# Point mutations in a minibinder against a phage tail terminator

The target is a tail terminator protein from an unclassified member of the Caudoviricetes, the tailed phages. The binding site spans the face of several strands and their neighbouring loops, and mixes aromatic, aliphatic and charged side chains.

Target sequence, possibly a single domain: MGMYTEFFFRAELKEDAPTEIVNFLNQWFNGEHVQLQIPDHEFFTKDRWEALLAGGSAYFPGVPRSSFQKEYRTWEIGIHSNLKNYGQEIDYFLDWIEPYVRGYKGKFLGYSLYEESEQPHLYWKRT

Starting binder, 63 residues: MSDDDDDENVNEAAINAVLELLQKLESGSSGDAEAIRAAIQRRMSRMSKREIRVLMRRYEREQ

Modelled complex:
């Protein structure tokens, strides 16, 4: 038994994001596949890394929402999920994805809110 | 409380203040981005979970 963490994340990928990253995100988010190679990053060594997109605490209203879609020339990632973050999966995900995220240092990327916390943790683009 | 009134019981001014700060940060015209981020942190830390969710739905639409 444990407590859930709400995770909200929104970002655009850089136009030059590697094709293998885009293909993997399509596989993971959409079930589309062309390449099944899991990226070489510590995030993917976490037993529950796929749960980043999951949902379902009775205390989290709504259904988890995730999207990975191309709008005009830019791929967009959207996550609103509710997961058990005991392996620090959120931080590892952000470490993995941030080099491919479009934008300036300090851009707002989202938040997490642990079920027993009084305050959200905000995420800002580090680079 | 009824199950249909989620968006109606929020402090609109608090939400709009955060949205304006986020827009100001994204424009790059502000002189003190660190102060803006701190203000966003303080304001969001005082919001209810429902207000944060309304805020984020509106923020998504502006993107």

All structures and outcomes here come from computation, not from measurement. Each design is made from, and compared with, the best so far, called the parent.

## 1. Met56 to Asp

Binder Met56, in helix 3, packs against target Phe8, Phe108 and Tyr111. Asp here produces much looser predicted binding than the parent shows. It loses Phe108 but gains a salt bridge to target Arg10, which probably cannot repay the cost of placing a charge among aromatic rings.

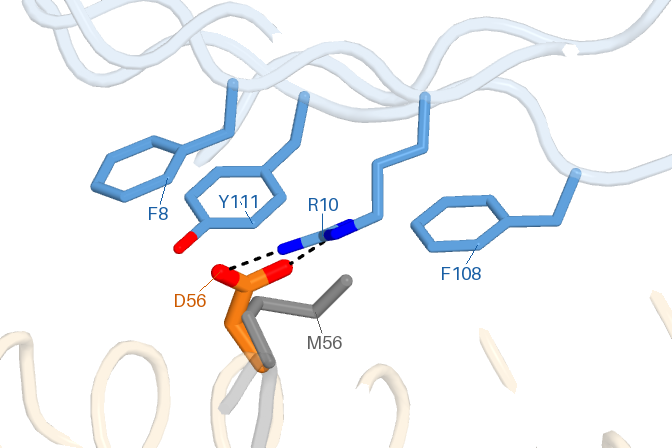
Met56 to Asp beside target Phe8, Arg10, Phe108 and Tyr111, with the old side chain gray, the new one orange and target residues blue. In every panel, a dashed line is a polar contact in that particular model; the description keeps to bonds found in a majority of the models.

## 2. Met44 to Gln

Binder Met44, in helix 2, rests on target Phe108 and Leu122. The Gln mutant is expected to bind far less avidly than the parent. No reliable pose emerges, but a polar amide plausibly suits this hydrophobic patch poorly.

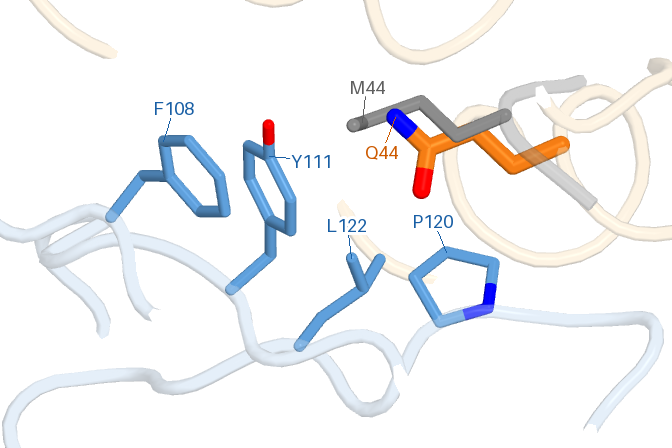
Met44 to Gln, with target Phe108, Tyr111, Pro120 and Leu122.

## 3. Leu25 to Glu and Glu26 to Trp

In binder helix 1, Leu25 touches target Trp124, while Glu26 lies against target Tyr104 and pairs with Lys107. If we introduce both mutations, the model shows much looser binding. Glu25 trades Trp124 for hydrogen bonds to target Tyr104 and the Phe108 backbone, and Trp26 lies against target Glu12 and Lys107 without the salt bridge. Either change could be responsible.

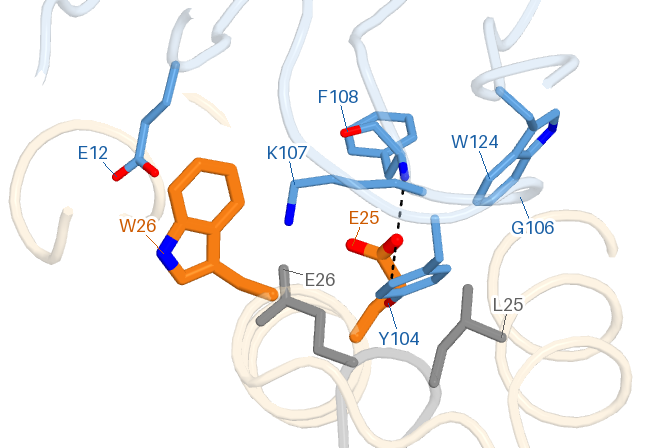
Leu25 to Glu and Glu26 to Trp, with target Glu12, Tyr104, Lys107, Phe108 and Trp124.

## 4. Glu26 to Asp

This mutation shortens the binder acid that contacts target Tyr104 and Lys107. There is reason to expect that it makes binding stronger. Asp26 keeps the salt bridge and hydrogen-bonds to Tyr104, and binder Leu25 gains a backbone hydrogen bond there too, suggesting a closer fit against this loop. Binder Glu60 also gains polar contacts with target Arg10 and His80. This design becomes the parent.

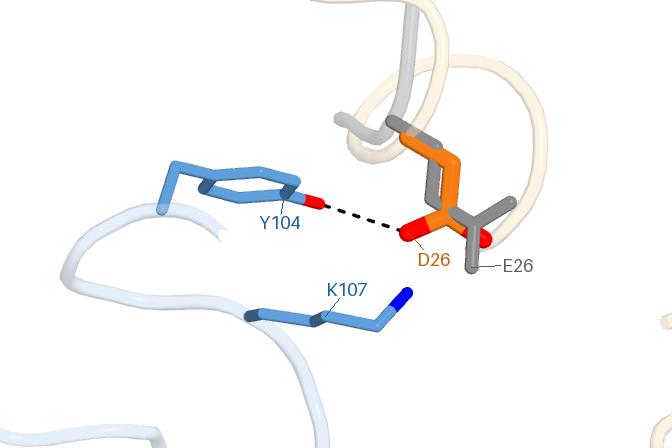
Glu26 to Asp, with target Tyr104 and Lys107.

## 5. Glu60 to Met

Binder Glu60, in helix 3, packs on target Phe8 and Arg10, forming a salt bridge with the latter and a hydrogen bond with His80. Met produces much looser predicted binding. The packing survives, so the lost polar interactions are the likely cause.

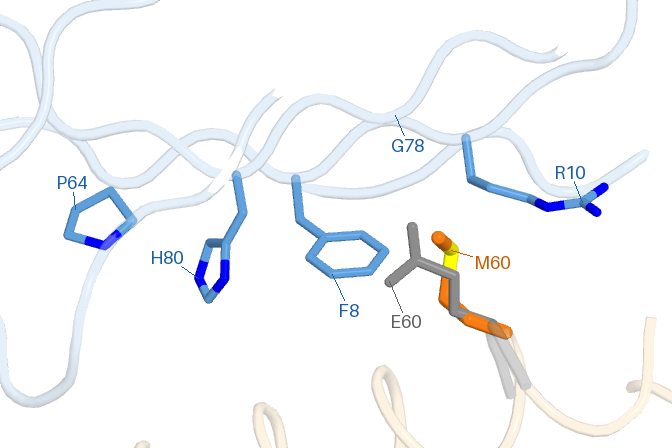
Glu60 to Met, with target Phe8, Arg10 and His80.

## 6. Glu60 to Lys

This mutation reverses the binder charge facing target Phe8, Arg10 and His80. The mutant is predicted to bind far less avidly than the parent. Lys60 only grazes Arg10, probably because like charges repel.

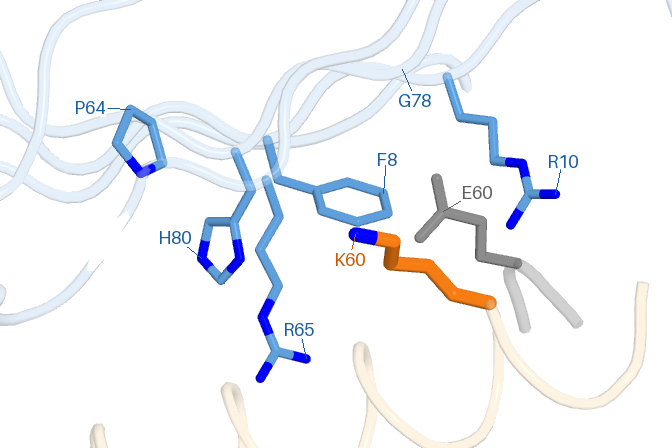
Glu60 to Lys, with target Phe8, Arg10, Arg65 and His80.

## 7. Met56 to Ser

Binder Met56 sits against target Phe8, Phe108 and Tyr111. If we introduce Ser, we see tighter computed binding. Ser56 retains Phe8 and Tyr111; binder Tyr59 now reaches Phe8, and binder Lys49 hydrogen-bonds to the backbone of target Ser117, although Glu60 loses its salt bridge. A small neutral residue may let helix 3 settle without the charge that Asp brought. Ser56 is carried forward.

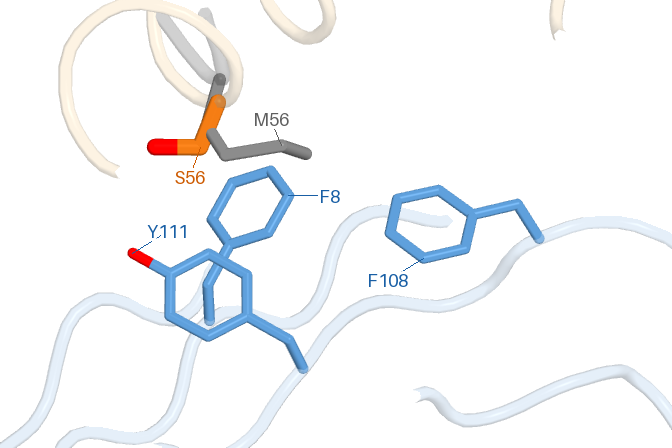
Met56 to Ser, with target Phe8, Phe108 and Tyr111.

## 8. Leu22 to Val and Arg57 to His

Binder Leu22, in helix 1, touches target Phe108, and binder Arg57, in helix 3, touches target Pro64. Together these mutations are expected to make binding much weaker. Val22 still meets Phe108, whereas His57 has no consistent partner. Both side chains are shorter, but their effects cannot be separated.

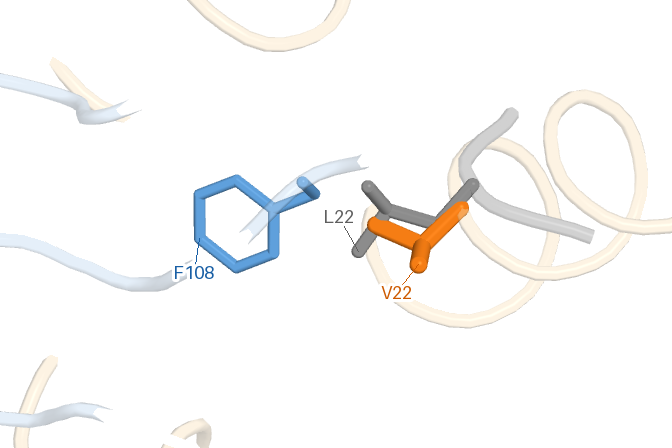
Leu22 to Val, with target Phe108.

## 9. Leu25 to Tyr

Binder Leu25 now makes a backbone hydrogen bond with target Tyr104. Compared with the parent, Tyr produces much looser modelled binding. The complex cannot be placed with confidence; the ring may crowd the target loop.

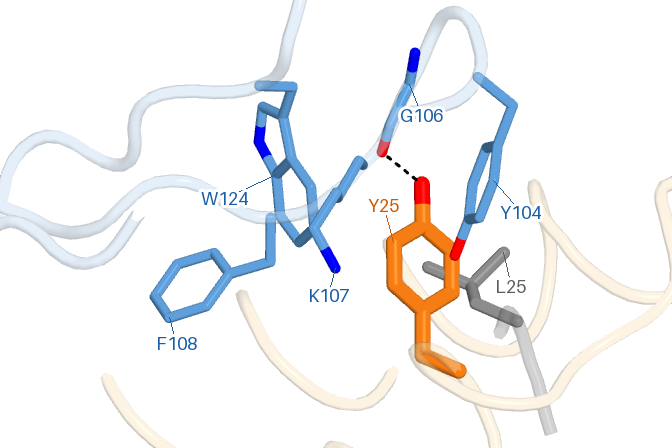
Leu25 to Tyr, with target Tyr104, Lys107, Phe108 and Trp124.

## 10. Glu60 to Met, with Ser56 present

In this parent, binder Glu60 contacts target Phe8 and Arg10 and hydrogen-bonds to His80, without a salt bridge. The Met mutant is predicted to bind far less avidly. Packing again persists, suggesting that the acid's polar character matters even without a direct ion pair.

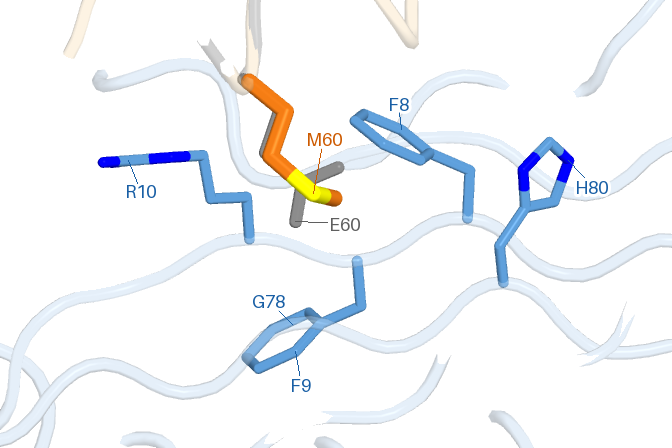
Glu60 to Met, with target Phe8, Arg10 and His80.

## 11. Ile40 to Tyr

Binder Ile40, in helix 2, lies against target Trp124. If we introduce Tyr, the prediction is much looser binding. No dependable pose results, perhaps because the space beside the indole cannot hold another ring.

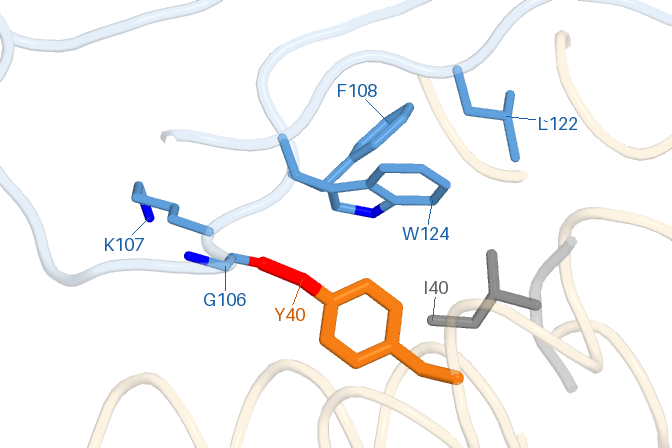
Ile40 to Tyr, with target Phe108, Leu122 and Trp124.

## 12. Leu25 to Phe and Ile52 to Val

Binder Leu25 bonds through its backbone to target Tyr104, and Ile52, in helix 3, packs against target Tyr111 and Pro120. There is reason to expect that the pair makes binding much weaker. The pose is uncertain, and this design alone cannot apportion the loss.

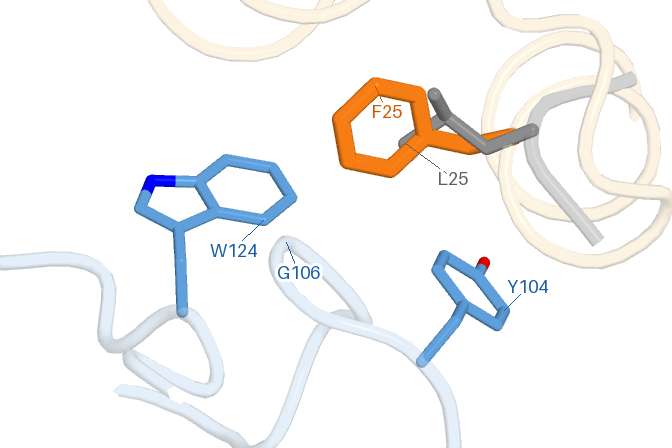
Leu25 to Phe, laid onto the parent's pose, with target Tyr104, Gly106 and Trp124.

## 13. Ile40 to Ser

This mutation shrinks the binder side chain resting on target Trp124. It produces much looser predicted binding than the parent shows. Ser40 scarcely reaches the ring, and although binder Leu22 and Gln41 pick up contacts with it, others are lost at target Gln119, Glu115 and Phe8. Taken with Tyr40, this suggests a need for a medium-sized hydrophobic residue.

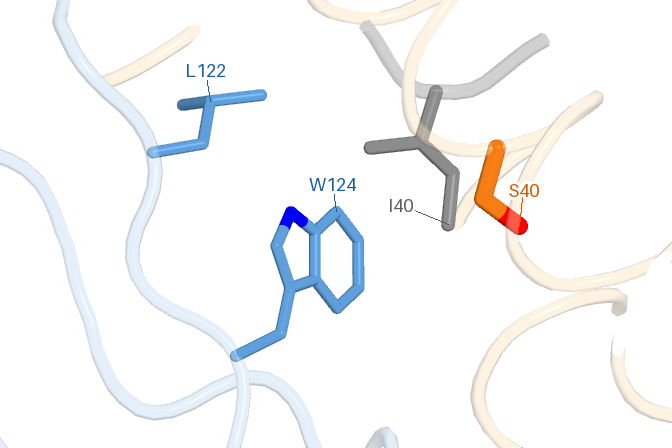
Ile40 to Ser, with target Leu122 and Trp124.

## 14. Leu25 to Trp

Trp replaces binder Leu25, whose backbone bonds to target Tyr104. The mutant is expected to bind far less avidly. As with Tyr, the model finds no trustworthy arrangement, consistent with limited room.

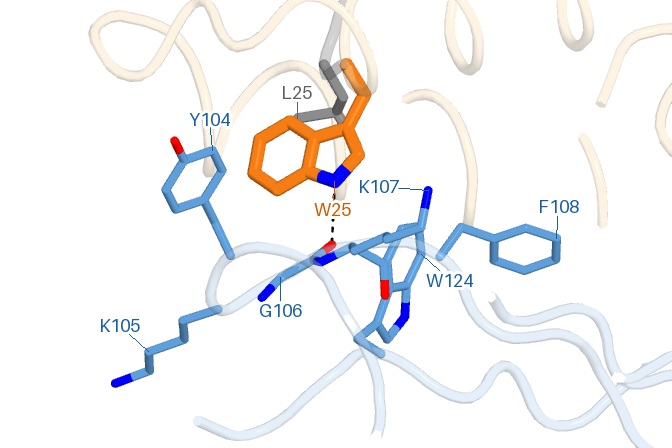
Leu25 to Trp, with target Tyr104, Lys107, Phe108 and Trp124.

## 15. Arg37 to Ile

Binder Arg37, in helix 2, lies over target Gly106 and Trp124. If we introduce Ile, computed binding is much looser. Ile37 touches the same residues, but binder Asp26 loses a hydrogen bond to target Tyr104. The contacts do not fully explain so large a drop.

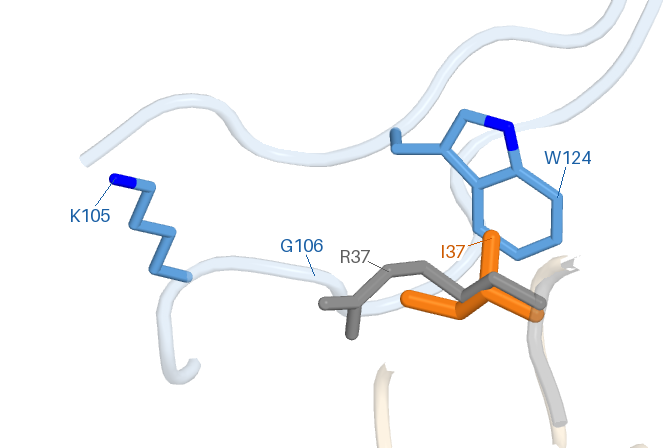
Arg37 to Ile, with target Lys105, Gly106 and Trp124.

## 16. Asp26 to Phe and Arg37 to Val

Binder Asp26 engages target Tyr104 and Lys107, while binder Arg37 covers target Gly106 and Trp124. These mutations are expected to make binding much weaker. No convincing pose remains. Phe cannot form the salt bridge and Val lacks the reach of Arg, so both may contribute.

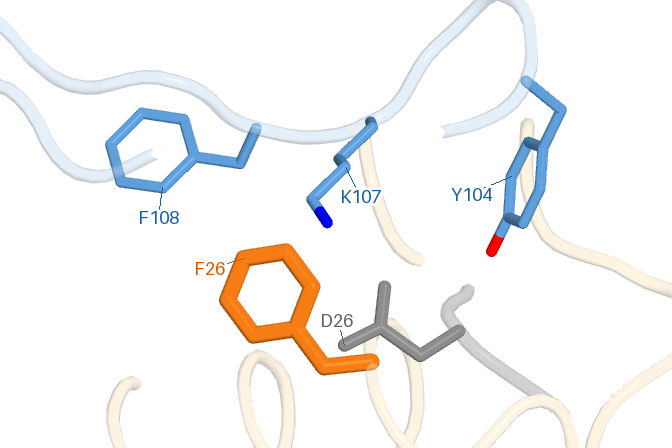
Asp26 to Phe, with target Tyr104, Lys107 and Phe108.

## 17. Leu25 to Phe

Here Phe alone replaces binder Leu25 beside target Tyr104. It produces much looser predicted binding, again with no settled pose. This mutation would therefore suffice to explain design 12, leaving the effect of Val52 unknown.

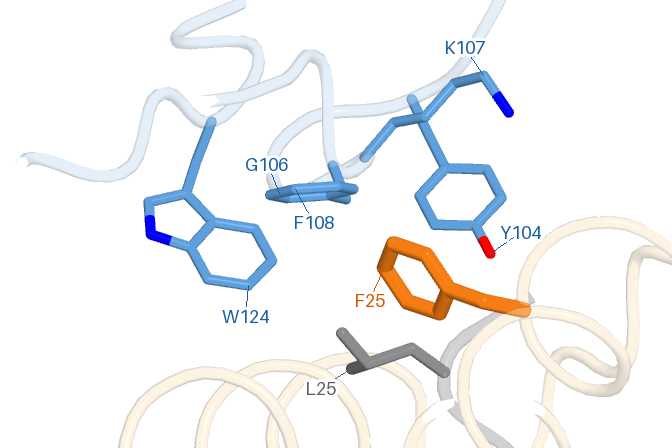
Leu25 to Phe, with target Tyr104, Lys107, Phe108 and Trp124.

## 18. Ser45 to Asn and Tyr59 to Trp

Binder Ser45, in helix 2, touches target Gln119, and binder Tyr59, in helix 3, meets target Phe8 and Phe108. The double mutant is predicted to bind more avidly than the parent. Asn45 keeps Gln119, while Trp59 keeps both rings and adds target Arg10. Binder Leu25 regains target Trp124, and binder Gln41 hydrogen-bonds to the backbone of target Pro120. The broader indole may help, but neither mutation is tested alone. Both are carried forward.

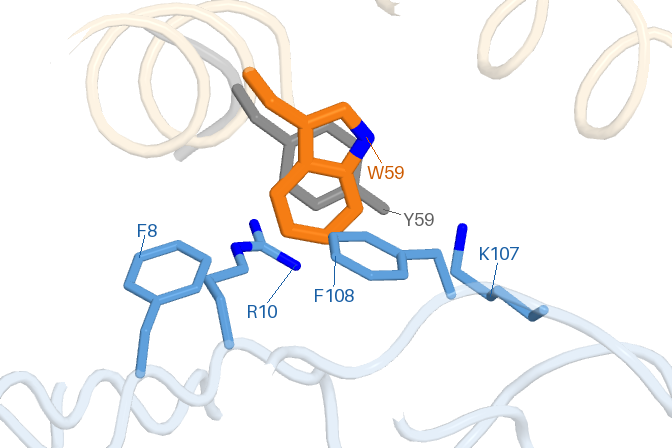
Tyr59 to Trp, with target Phe8, Arg10, Lys107 and Phe108.

## 19. Gln63 to Glu

Gln63, the binder's last residue, rests against target Arg10. If we introduce Glu, the model shows looser binding. Glu63 still touches Arg10 but lies near target Glu12, where repulsion is likely, and binder Trp59 loses its Arg10 contact.

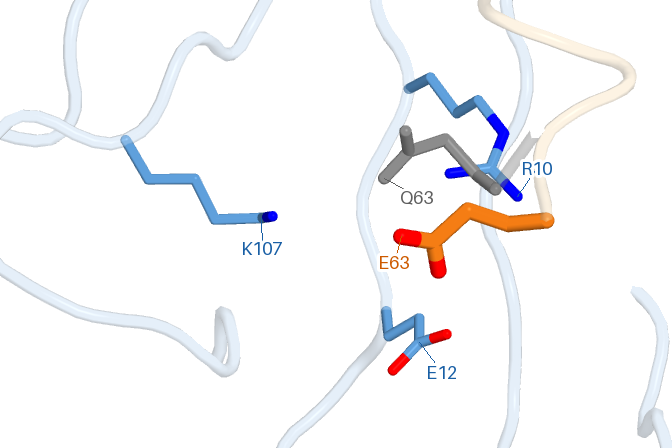
Gln63 to Glu, with target Arg10, Glu12 and Lys107.

## What the target wants from a binder

Design 18 is the best overall, carrying Glu26 to Asp, Ser45 to Asn, Met56 to Ser and Tyr59 to Trp. Its interface is modelled confidently, and its predicted binding is far stronger than that of the starting binder.

Final sequence: MSDDDDDENVNEAAINAVLELLQKLDSGSSGDAEAIRAAIQRRMNRMSKREIRVLSRRWEREQ

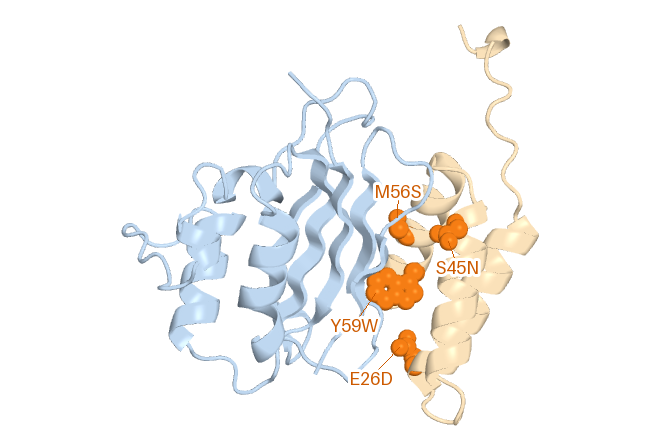
The final complex, with the target pale blue, the binder pale orange and side chains that differ from the start as orange spheres.

The predictions favor medium-sized hydrophobic side chains at binder positions 25, 40 and 44, against target Trp124 and Leu122, with Arg37 retained over Trp124. They favor a short acid at binder position 26 for target Tyr104 and Lys107. Along helix 3, they favor a small neutral residue at 56 against target Phe8 and Tyr111, and Glu at 60 near target Arg10. Trp59, spanning target Phe8, Arg10 and Phe108, is supported only together with Asn45. Binder Leu22, Ile52 and the Arg53 salt bridge to target Glu6 persist, but none is tested alone.

The predictions disfavor aromatic rings at binder positions 25 and 40, Ser at 40, Gln at 44, Ile at 37, Met or Lys at 60, and an acid at 56 or 63.